# Editing an antibody Fv against a bacterial PqqD family protein

The target, a PqqD family protein: MMKQDKYNFVLYIPEITHKQYRLNDEGKVILDLGLNPMKKLMGKLVNRQPISDIELDELSSSAWLNINGERSILDLARIQSEKTGDDIDESVRRIVQFIRYISKRGWIKFKGYKKN

The starting Fv: VH: QVQLQQSDAELVKPGASVKISCKASGYTKKFSGMHWAKQKPEQGLEWIGYILTSLGAAKYNEKFKGKATLTADKSSSTAYMQLNSLTSEDSAVYFCKRNERDHWGQGTTLTVSS VL: DIQMTQSPASLSVSVGETVTITCRASENINNNLAWYQQKQGKSPQLLVYAASNLADGVPSRFSGSGSGTQYSLKINSLQSEDFGSYYCQHIVQFPVTFGGGTRLEIK

Backbone model:
Amino acid sequence: MMKQDKYNFVLYIPEITHKQYRLNDEGKVILDLGLNPMKKLMGKLVNRQPISDIELDELSSSAWLNINGERSILDLARIQSEKTGDDIDESVRRIVQFIRYISKRGWIKFKGYKKN
Amino acid sequence: QVQLQQSDAELVKPGASVKISCKASGYTKKFSGMHWAKQKPEQGLEWIGYILTSLGAAKYNEKFKGKATLTADKSSSTAYMQLNSLTSEDSAVYFCKRNERDHWGQGTTLTVSS
Amino acid sequence: DIQMTQSPASLSVSVGETVTITCRASENINNNLAWYQQKQGKSPQLLVYAASNLADGVPSRFSGSGSGTQYSLKINSLQSEDFGSYYCQHIVQFPVTFGGGTRLEIK
């Protein structure tokens, strides 16, 4: 049975490690990918700019800004559920998906977890 | 075309709290972010924090954690900053600023009597 | 935190002169730098965003340049309305920080 892994993960406490982020004109978070010189050169050779940053949508921007090294993934989901009016299960699904995405890229680390 | 109107100057006693407002006029859906800054007389600007006003997520300068609390009311297009446990070091002009280009409030002068 | 070192702190010049104000970031800010003008008793007004783009309504005598950690604001042929204080600001990470300012005074 795999149900326990999902709930255990939501007790983990993320902390931002990717400091290179800014806000666009709409207040959304833009994460800077930090292109190296070779990627920039390859973009010029094919007359295409390589992607140097990623704009988070409004919900993901809110989630990113709410990460403070004290809130668990579940806390982040509860906050988003309250602000959007979405049910908690939907908010948990979105937050877990977002956290896994940014964790895989090394933009956060997990400080610990809240006790059961 | 977008304007930020801040609340009036405040004169308060040490130890009190104050809540400064910043109302956006124009397009409320375009203004989902608000910065706050402090400026003591004849000194530079100091960033306090940022709030994503549509959803209330906020980040603070570490210096102002516990001092400042940022909130927003989407229905009235108004952002708020509460300053707690006031001392003379909190006497300053406080500005709100949109994340969009070139939109600052007029400033709110806070004087904490010593 | 990213520190913004702005120079000079003050400058005494005459109308018609050309002025350059510099701002150095303690780390690469990838042109995420703004310049503001603040006249005494007023709120700051944006002059330049993204290091080199003039804000709407800003006279062409203002220009921004630079990259990486080094940035400049140039004011050609100063006018009497240009006296006041100037600040740089980065917006690349939190906390957002400002330069210490440059006071531009009449000689």
């Amino acid at each position: 049975m795999m149900k326990q892994d999902k709930y255990n993960f939501v007790l983990y406490i993320p902390e931002i490690t990717h400091k290179q982020y800014r806000l666009n004109d709409e207040g959304k978070v833009i994460l800077d990918l930090g292109l190296n010189p070779m990627k920039k050169l390859m973009g010029k050779l094919v007359n295409r700019q390589p992607i140097s940053d990623i704009e988070l949508d409004e919900l993901s921007s809110s989630a990113w800004l709410n990460i403070n090294g004290e809130r668990s993934i579940l806390d982040l989901a509860r906050i988003q559920s309250e602000k959007t009016g979405d049910d908690i299960d939907e908010s948990v699904r979105r937050i877990v998906q977002f956290i896994r995405y940014i964790s895989k890229r090394g933009w956060i680390k997990f400080k610990g977890y809240k006790k059961n | 075309q977008v304007q930020l109107q801040q609340s009036d100057a405040e004169l308060v006693k040490p130890g009190a709290s104050v809540k400064i407002s910043c109302k956006a006029s124009g397009y409320t859906k375009k203004f989902s972010g608000m910065h706050w800054a402090k400026q003591k007389p004849e000194q530079g600007l100091e960033w306090i924090g940022y709030i994503l006003t549509s959803l209330g997520a906020a980040k603070y300068n570490e210096k102002f954690k516990g001092k400042a609390t940022l909130t927003a009311d989407k229905s009235s297009s108004t952002a708020y900053m509460q300053l707690n446990s006031l001392t003379s070091e909190d006497s300053a002009v406080y500005f709100c600023k949109r994340n969009e280009r070139d939109h600052w409030g007029q400033g709110t002068t806070l004087t904490v009597s010593s | 935190d990213i520190q913004m070192t702005q120079s000079p702190a003050s400058l005494s010049v005459s109308v018609g002169e050309t002025v350059t104000i510099t701002c150095r970031a303690s780390e690469n800010i990838n042109n995420n730098l703004a310049w503001y003008q603040q006249k005494q008793g007023k709120s700051p007004q944006l002059l330049v965003y993204a290091a080199s783009n003039l804000a709407d309504g800003v006279p062409s005598r203002f220009s921004g340049s630079g990259s990486g950690t080094q940035y400049s604001l140039k004011i050609n042929s100063l006018q009497s309305e240009d006296f006041g204080s100037y600040y740089c600001q980065h917006i690349v990470q939190f906390p957002v920080t400002f330069g210490g300012g440059t006071r531009l005074e009449i000689k």

Residues are numbered sequentially along each chain, without an antibody numbering scheme. Every structure and binding effect described here was computed, and however reasonable, none was measured.

The site joined two parts of the target: strands and loops running from Lys19 to Gly34, including the acidic pair Asp25 and Glu26, and a helical face bearing Glu58, Leu59, Ser62 and Leu65. Heavy-chain CDR-H2 lay against the helix, CDR-H3 reached target Asp25, and light-chain CDR-L3 covered target Lys19, Tyr21 and Leu23. Each design was made from the best one so far, the incumbent, and compared with it.

Design 1. Heavy-chain Ser54 to Asp with heavy-chain Arg101 to Tyr ranked far worse. Ser54 had hydrogen-bonded to target Glu58, and Arg101 had formed a salt bridge with target Asp25. No reliable pose emerged, but adding negative charge and removing positive charge both plausibly suited this acidic surface poorly.

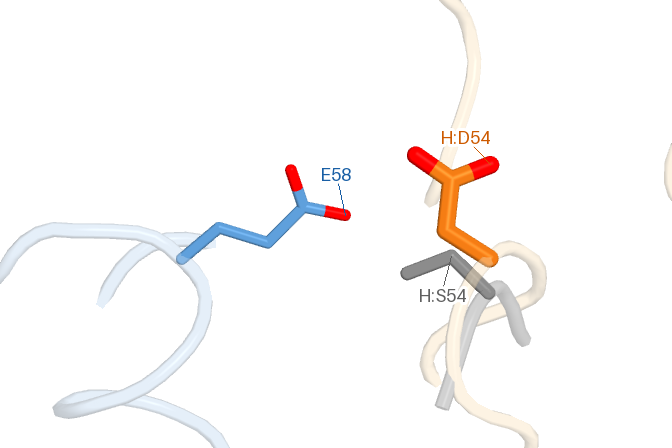
Heavy-chain Ser54 to Asp beside target Glu58, with the old side chain gray, the new one orange and target residues blue. Only one of the repeated predictions is pictured each time, with dashes for its possible hydrogen bonds; the description keeps to bonds found in a majority of the models.

Design 2. Heavy-chain Ser32 to Asp and Leu55 to Asn sharply lowered predicted affinity. Ser32 had grazed target Glu26, while Leu55 had rested on target Glu58, Leu59 and Ser62. The new complex was uncertain; charge repulsion or lost hydrophobic packing could have been responsible.

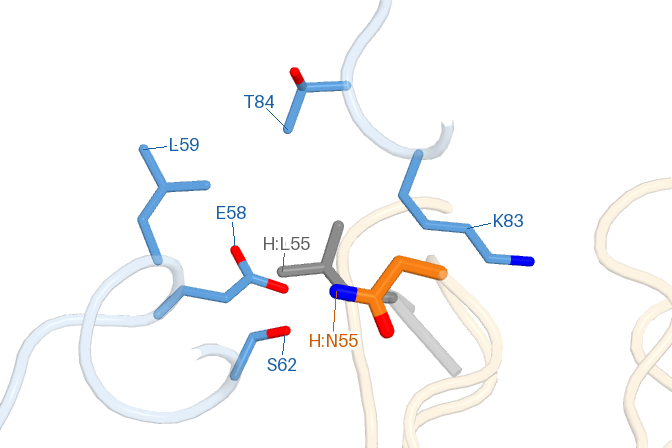
Heavy-chain Leu55 to Asn, overlaid on the earlier pose near target Glu58, Leu59 and Ser62.

Design 3. With heavy-chain Leu52 to Ile and Arg101 to Asp, the Fv was predicted to bind much more weakly and could not be placed confidently. Leu52 had contacted target Gly27, Ser61, Ser62 and Leu65. Reversing the charge opposite target Asp25 seemed the likelier cause, although the pairing left that unproven.

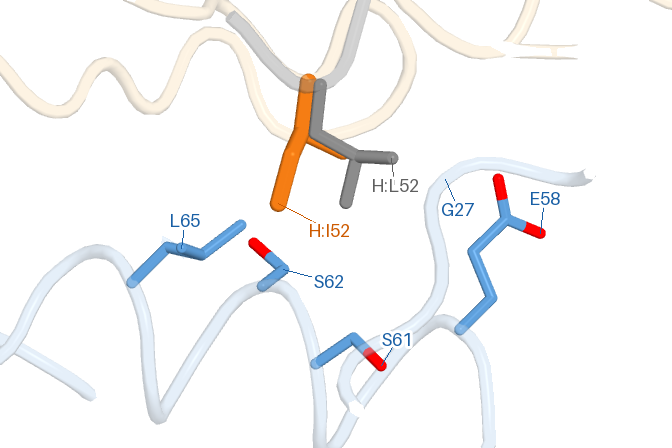
Heavy-chain Leu52 to Ile, overlaid on the earlier pose near target Ser61, Ser62 and Leu65.

Design 4. Combining heavy-chain Ser32 to Asp with heavy-chain Asn99 to Tyr ranked far worse. Asn99 had lightly touched target Asn24, Asp25 and Gly27. Tyrosine may have crowded that turn, or aspartate may have repelled target Glu26, but there was no trustworthy structure to check.

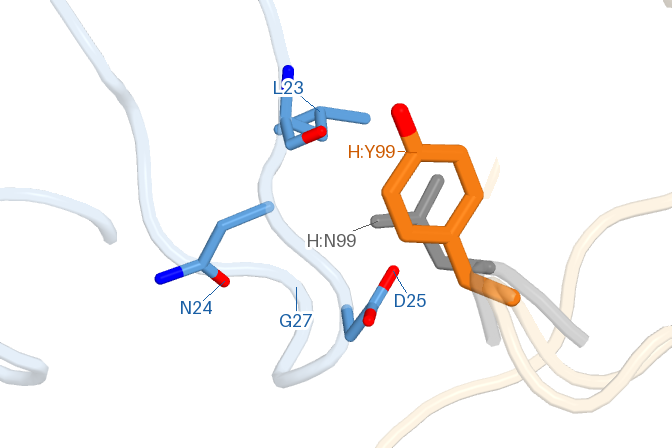
Heavy-chain Asn99 to Tyr, overlaid on the earlier pose near target Asn24, Asp25 and Gly27.

Design 5. Heavy-chain Ser32 to Leu, made alone, raised predicted affinity and gave a new incumbent. Where serine had only brushed target Glu26, leucine packed against target Glu26 and Lys28. Charged side chains have nonpolar stems, which probably offered leucine a useful surface. Nearby, heavy-chain Lys30 gained a salt bridge to target Glu58, and heavy-chain Gly33 a backbone hydrogen bond to target Glu26, although heavy-chain Arg101 lost its salt bridge.

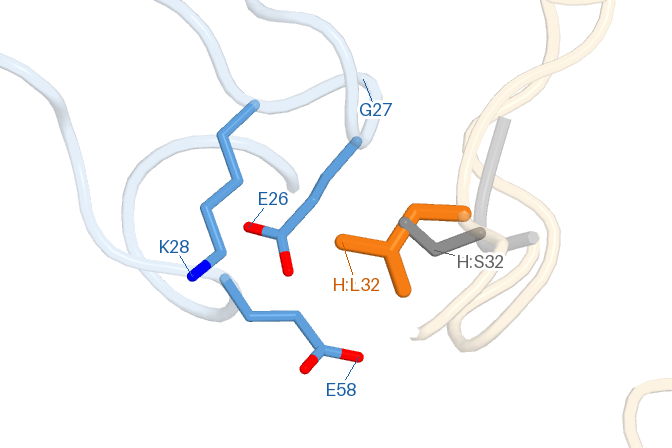
Heavy-chain Ser32 to Leu beside target Glu26, Lys28 and Glu58.

Design 6. Heavy-chain Ala57 to Leu and Arg98 to Glu were expected to reduce affinity greatly. Ala57 had sat against target Ser62 and Leu65, and Arg98 had hydrogen-bonded to the backbone of target Asp25. Leucine needs more room and glutamate cannot donate that bond, so either might explain why no dependable pose remained.

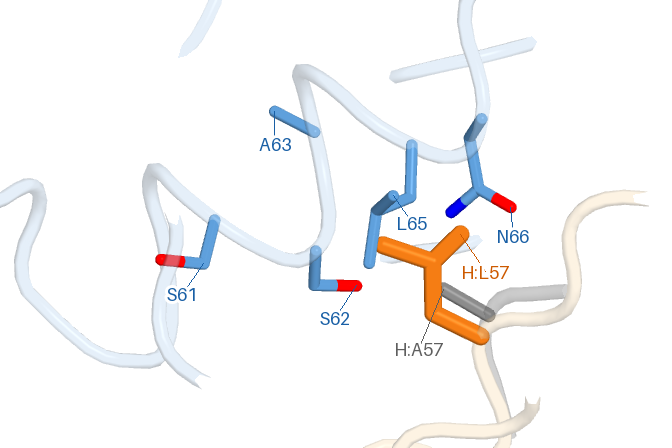
Heavy-chain Ala57 to Leu, overlaid on the earlier pose near target Ser62 and Leu65.

Design 7. Heavy-chain Leu32 to Ser, together with heavy-chain Leu55 to Phe, ranked far worse, leaving the binding geometry unresolved. The reversion removed the leucine that had covered target Glu26 and Lys28, while phenylalanine added bulk at a position facing the helix. Both could have contributed.

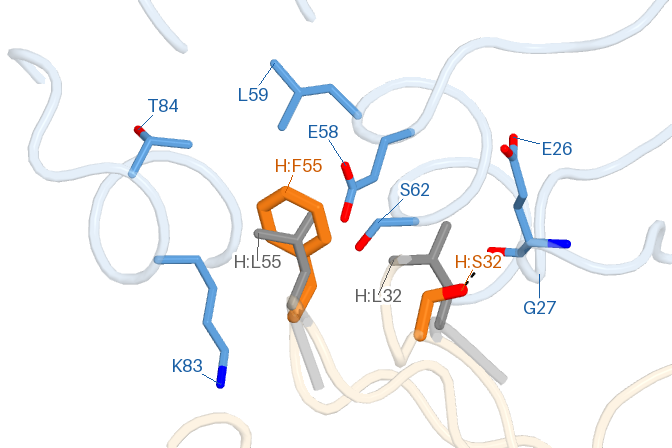
Heavy-chain Leu55 to Phe and Leu32 to Ser near target Glu26, Glu58 and Leu59.

Design 8. Heavy-chain Lys30 to Gln and Phe31 to Tyr left predicted affinity about unchanged, so the incumbent stayed. Unlike phenylalanine, Tyr31 settled onto target Glu26, Lys28 and Glu58. However, the Lys30 salt bridge disappeared, as did heavy-chain Leu32's packing and Gly33's backbone bond. The loop apparently traded one set of contacts for another.

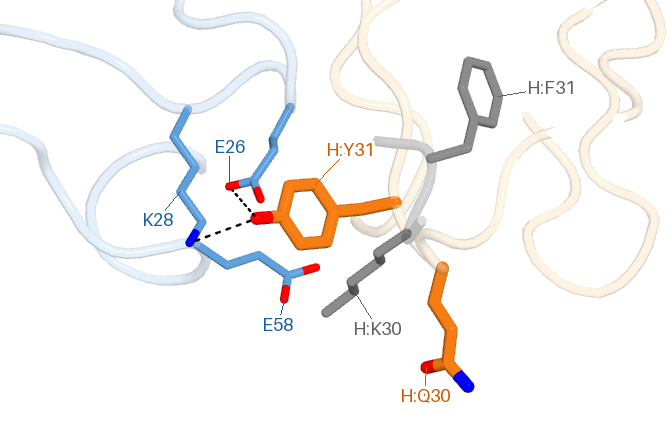
Heavy-chain Phe31 to Tyr and Lys30 to Gln near target Glu26, Lys28 and Glu58, with the old binder overlaid on the new pose.

Design 9. After light-chain Ile29 to Thr and Phe94 to Tyr, predicted affinity fell steeply. Ile29 had skimmed target Gln20, whereas Phe94 had nestled among target Tyr21, Leu23 and Leu65. Burying a hydroxyl in that hydrophobic patch may have been costly, though the new model was too uncertain to tell.

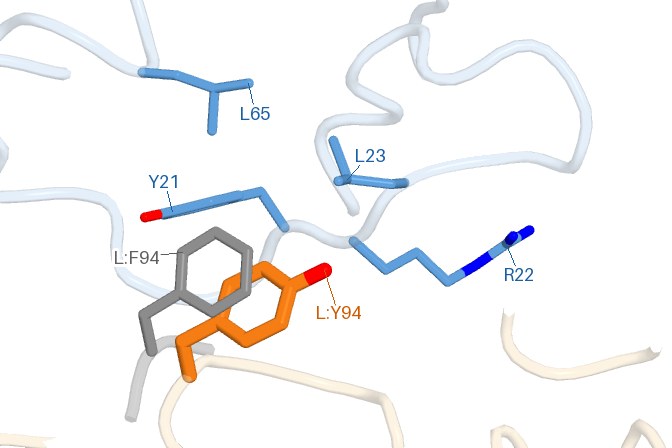
Light-chain Phe94 to Tyr beside target Tyr21, Leu23 and Leu65.

Design 10. Heavy-chain Tyr50 to Ser and Lys59 to Arg ranked far worse and yielded no convincing complex. Tyr50 had spanned target Leu23, Gly27 and Leu65 and hydrogen-bonded to the Gly27 backbone; Lys59 had bonded to the backbone of target Ile67. Serine was probably too short to replace the ring, but its effect was not isolated.

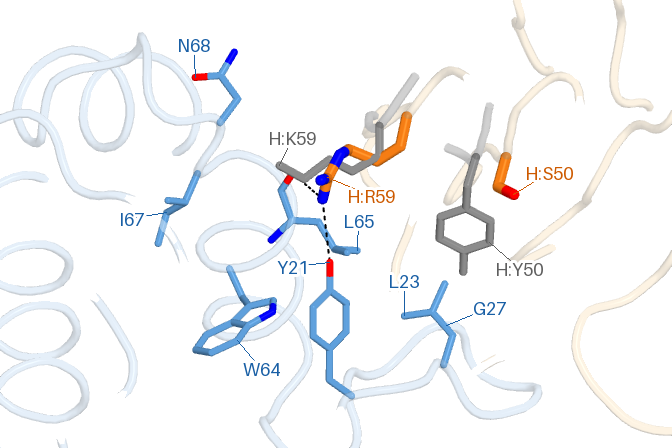
Heavy-chain Lys59 to Arg and Tyr50 to Ser near target Leu23, Gly27, Leu65 and Ile67.

Design 11. The Fv carrying heavy-chain Lys30 to His and Leu55 to Lys was predicted to bind far more weakly. The edits removed a salt-bridge partner of target Glu58 and put a charge where leucine had met target Leu59. Without a credible pose, neither explanation could be preferred.

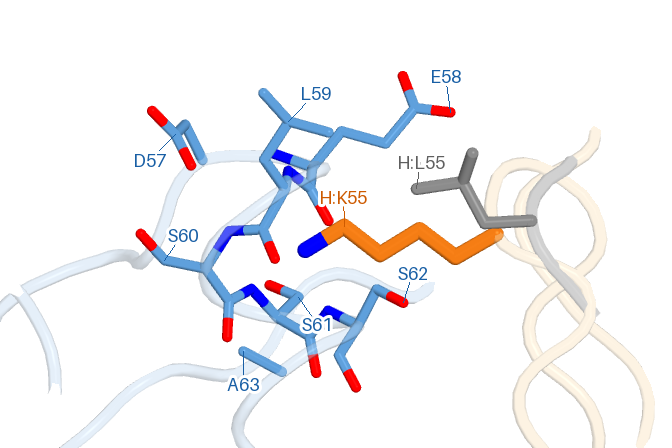
Heavy-chain Leu55 to Lys, overlaid on the earlier pose near target Glu58, Leu59 and Ser62.

Design 12. Heavy-chain Leu32 to Ile with light-chain Asn32 to Val ranked far worse. The leucine had packed against target Glu26 and Lys28, and the asparagine against target Arg22. Both replacements branch close to the backbone and may have fitted poorly, but their contacts could not be established.

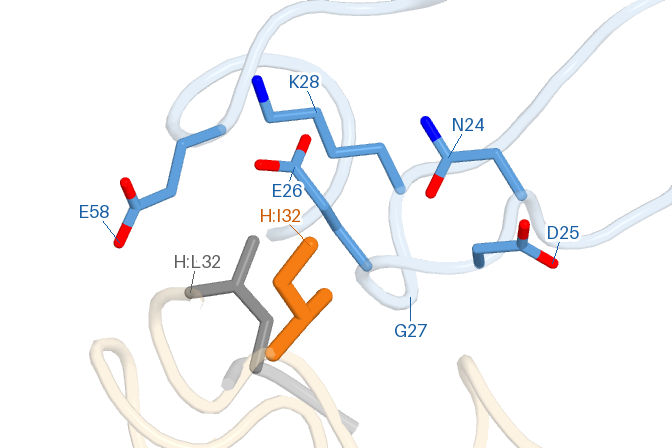
Heavy-chain Leu32 to Ile, overlaid on the earlier pose near target Glu26 and Lys28.

Design 13. On its own, heavy-chain Leu55 to Phe was expected to reduce affinity. The ring kept leucine's contacts with target Glu58, Leu59, Ser62 and Lys83 and added target Thr84. The contacts therefore did not explain the decline: touching more residues need not mean fitting better.

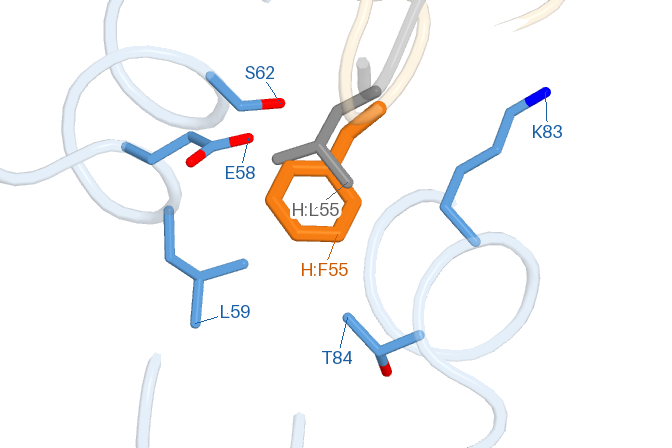
Heavy-chain Leu55 to Phe beside target Leu59, Lys83 and Thr84.

Design 14. With heavy-chain Phe31 to Arg and light-chain Val92 to Gly, predicted affinity rose, and both edits were carried forward. Arg31 only grazed target Asp25 and Glu26, while Gly92 gave up valine's packing on target Gln20 and its backbone bond to target Tyr21. Amid other losses, heavy-chain Arg101 regained its salt bridge to target Asp25, heavy-chain Leu32 reached target Glu58, and light-chain Asn32 hydrogen-bonded to target Arg22. Favorable charge or a resettled interface may have helped; neither edit could be credited alone.

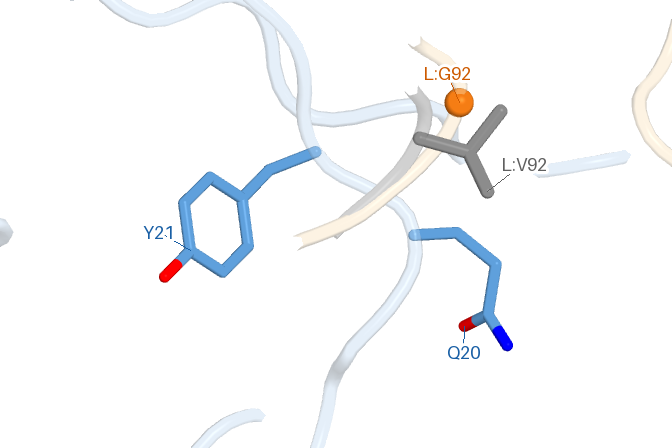
Light-chain Val92 to Gly beside target Gln20 and Tyr21.

Design 15. Heavy-chain Ser54 to Arg and light-chain Ile91 to Gln gave a design predicted to bind more tightly, which became the incumbent. Arg54 replaced serine's hydrogen bond to target Glu58 with a salt bridge, while Gln91, like isoleucine, scarcely met target Tyr21 and Arg22. Light-chain Asn32 lost its hydrogen bond, and heavy-chain Ala57 its contact with target Leu65. The salt bridge was the likelier source of the gain, though it was never tested separately.

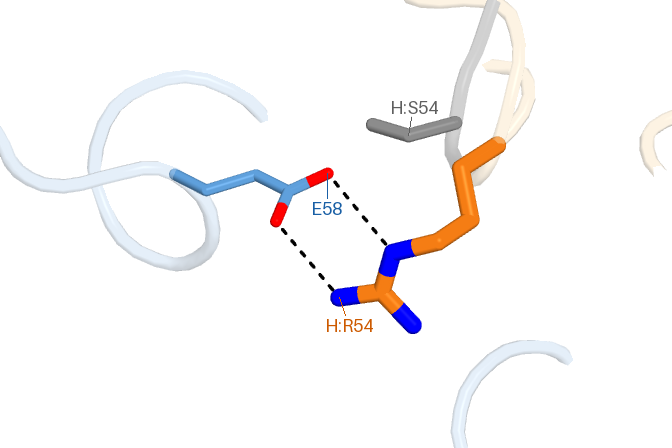
Heavy-chain Ser54 to Arg beside target Glu58.

Design 16. Heavy-chain Leu52 to Ile and Lys59 to Arg ranked about level with the incumbent and were not kept. Ile52 preserved the helix contacts, and Arg59 added hydrogen bonds to target Tyr21 and the backbones of target Trp64 and Leu65, perhaps merely replacing bonds to water. This tolerance suggested that the heavy-chain edits Arg101 to Asp and Tyr50 to Ser had driven the losses in designs 3 and 10.

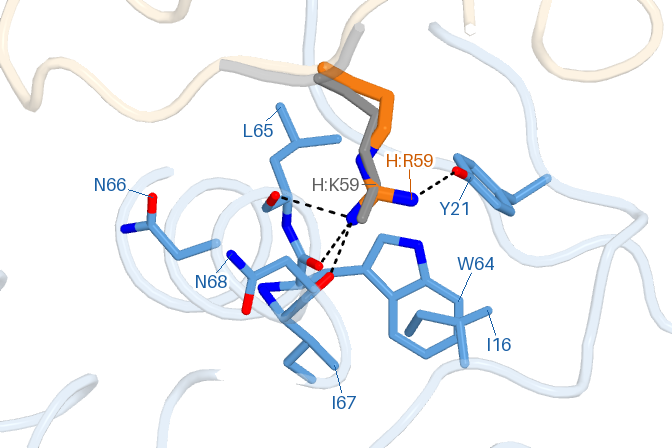
Heavy-chain Lys59 to Arg beside target Tyr21, Trp64, Leu65 and Ile67.

Design 17. The single edit heavy-chain Leu55 to Ile caused a large fall in predicted affinity. Leucine had lain against target Glu58, Leu59 and Ser62, yet its isomer produced no well-defined complex. Shape, beyond hydrophobicity alone, seemed to matter here.

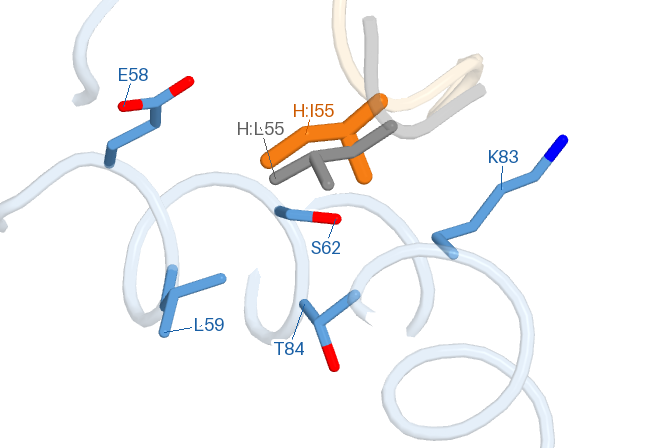
Heavy-chain Leu55 to Ile near target Glu58, Leu59 and Ser62.

Design 18. Heavy-chain Leu52 to Asn with light-chain Phe94 to Met ranked worse. Asn52 lost the packing against target Ser61, Ser62 and Leu65, and heavy-chain Leu32 also shed contacts. Met94 still covered target Tyr21 and Leu23 and added a backbone bond to target Lys19, making the polar asparagine the more probable cause.

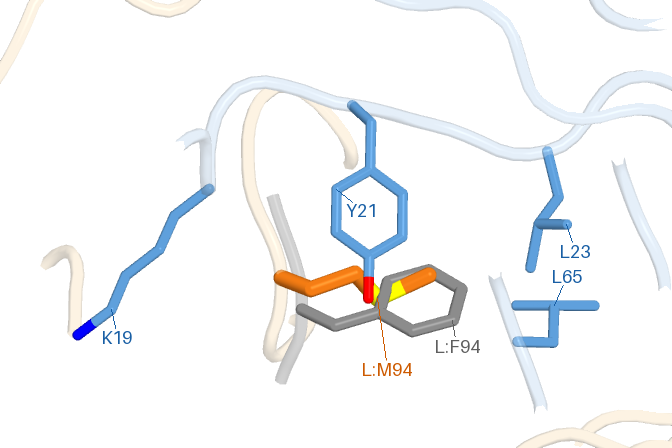
Light-chain Phe94 to Met beside target Lys19, Tyr21 and Leu23.

Design 15 was the best overall, ranking far better than the start with a confidently modelled interface. It carried heavy-chain Phe31 to Arg, Ser32 to Leu and Ser54 to Arg, plus light-chain Ile91 to Gln and Val92 to Gly.

Its sequence: VH: QVQLQQSDAELVKPGASVKISCKASGYTKKRLGMHWAKQKPEQGLEWIGYILTRLGAAKYNEKFKGKATLTADKSSSTAYMQLNSLTSEDSAVYFCKRNERDHWGQGTTLTVSS VL: DIQMTQSPASLSVSVGETVTITCRASENINNNLAWYQQKQGKSPQLLVYAASNLADGVPSRFSGSGSGTQYSLKINSLQSEDFGSYYCQHQGQFPVTFGGGTRLEIK

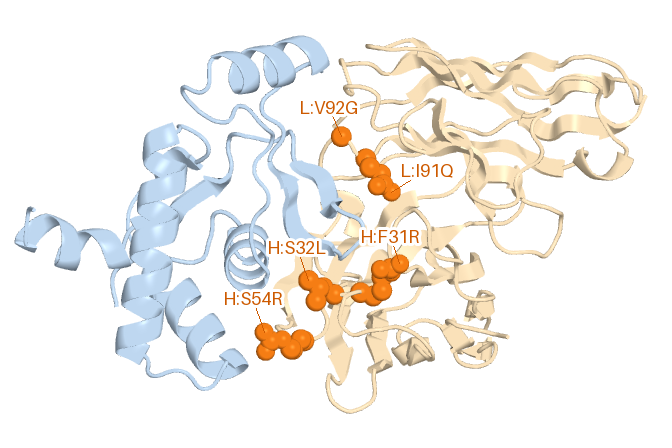
The final complex, with the target pale blue, the binder pale orange and side chains that differ from the start as orange spheres.

Against this target, the predictions favor a closely fitted hydrophobic center bordered by positive charge. In the heavy chain, that means tyrosine at 50 across target Leu23 and Leu65, leucine or possibly isoleucine at 52, specifically leucine at 55 against the helix, and leucine at 32 over target Glu26 and Lys28. Light-chain 94 appears to need a nonpolar side chain against target Tyr21 and Leu23. Around these, the favored design places heavy-chain Arg54 and Arg101 opposite target Glu58 and Asp25, with a long hydrogen-bond donor at heavy-chain 59. The predictions argue most directly against reshaping heavy-chain Leu55. Less certainly, because the evidence came from paired edits, they disfavor acidic side chains near target Asp25, Glu26 and Glu58, added bulk at heavy-chain 57 or 99, and polar replacements in the hydrophobic center.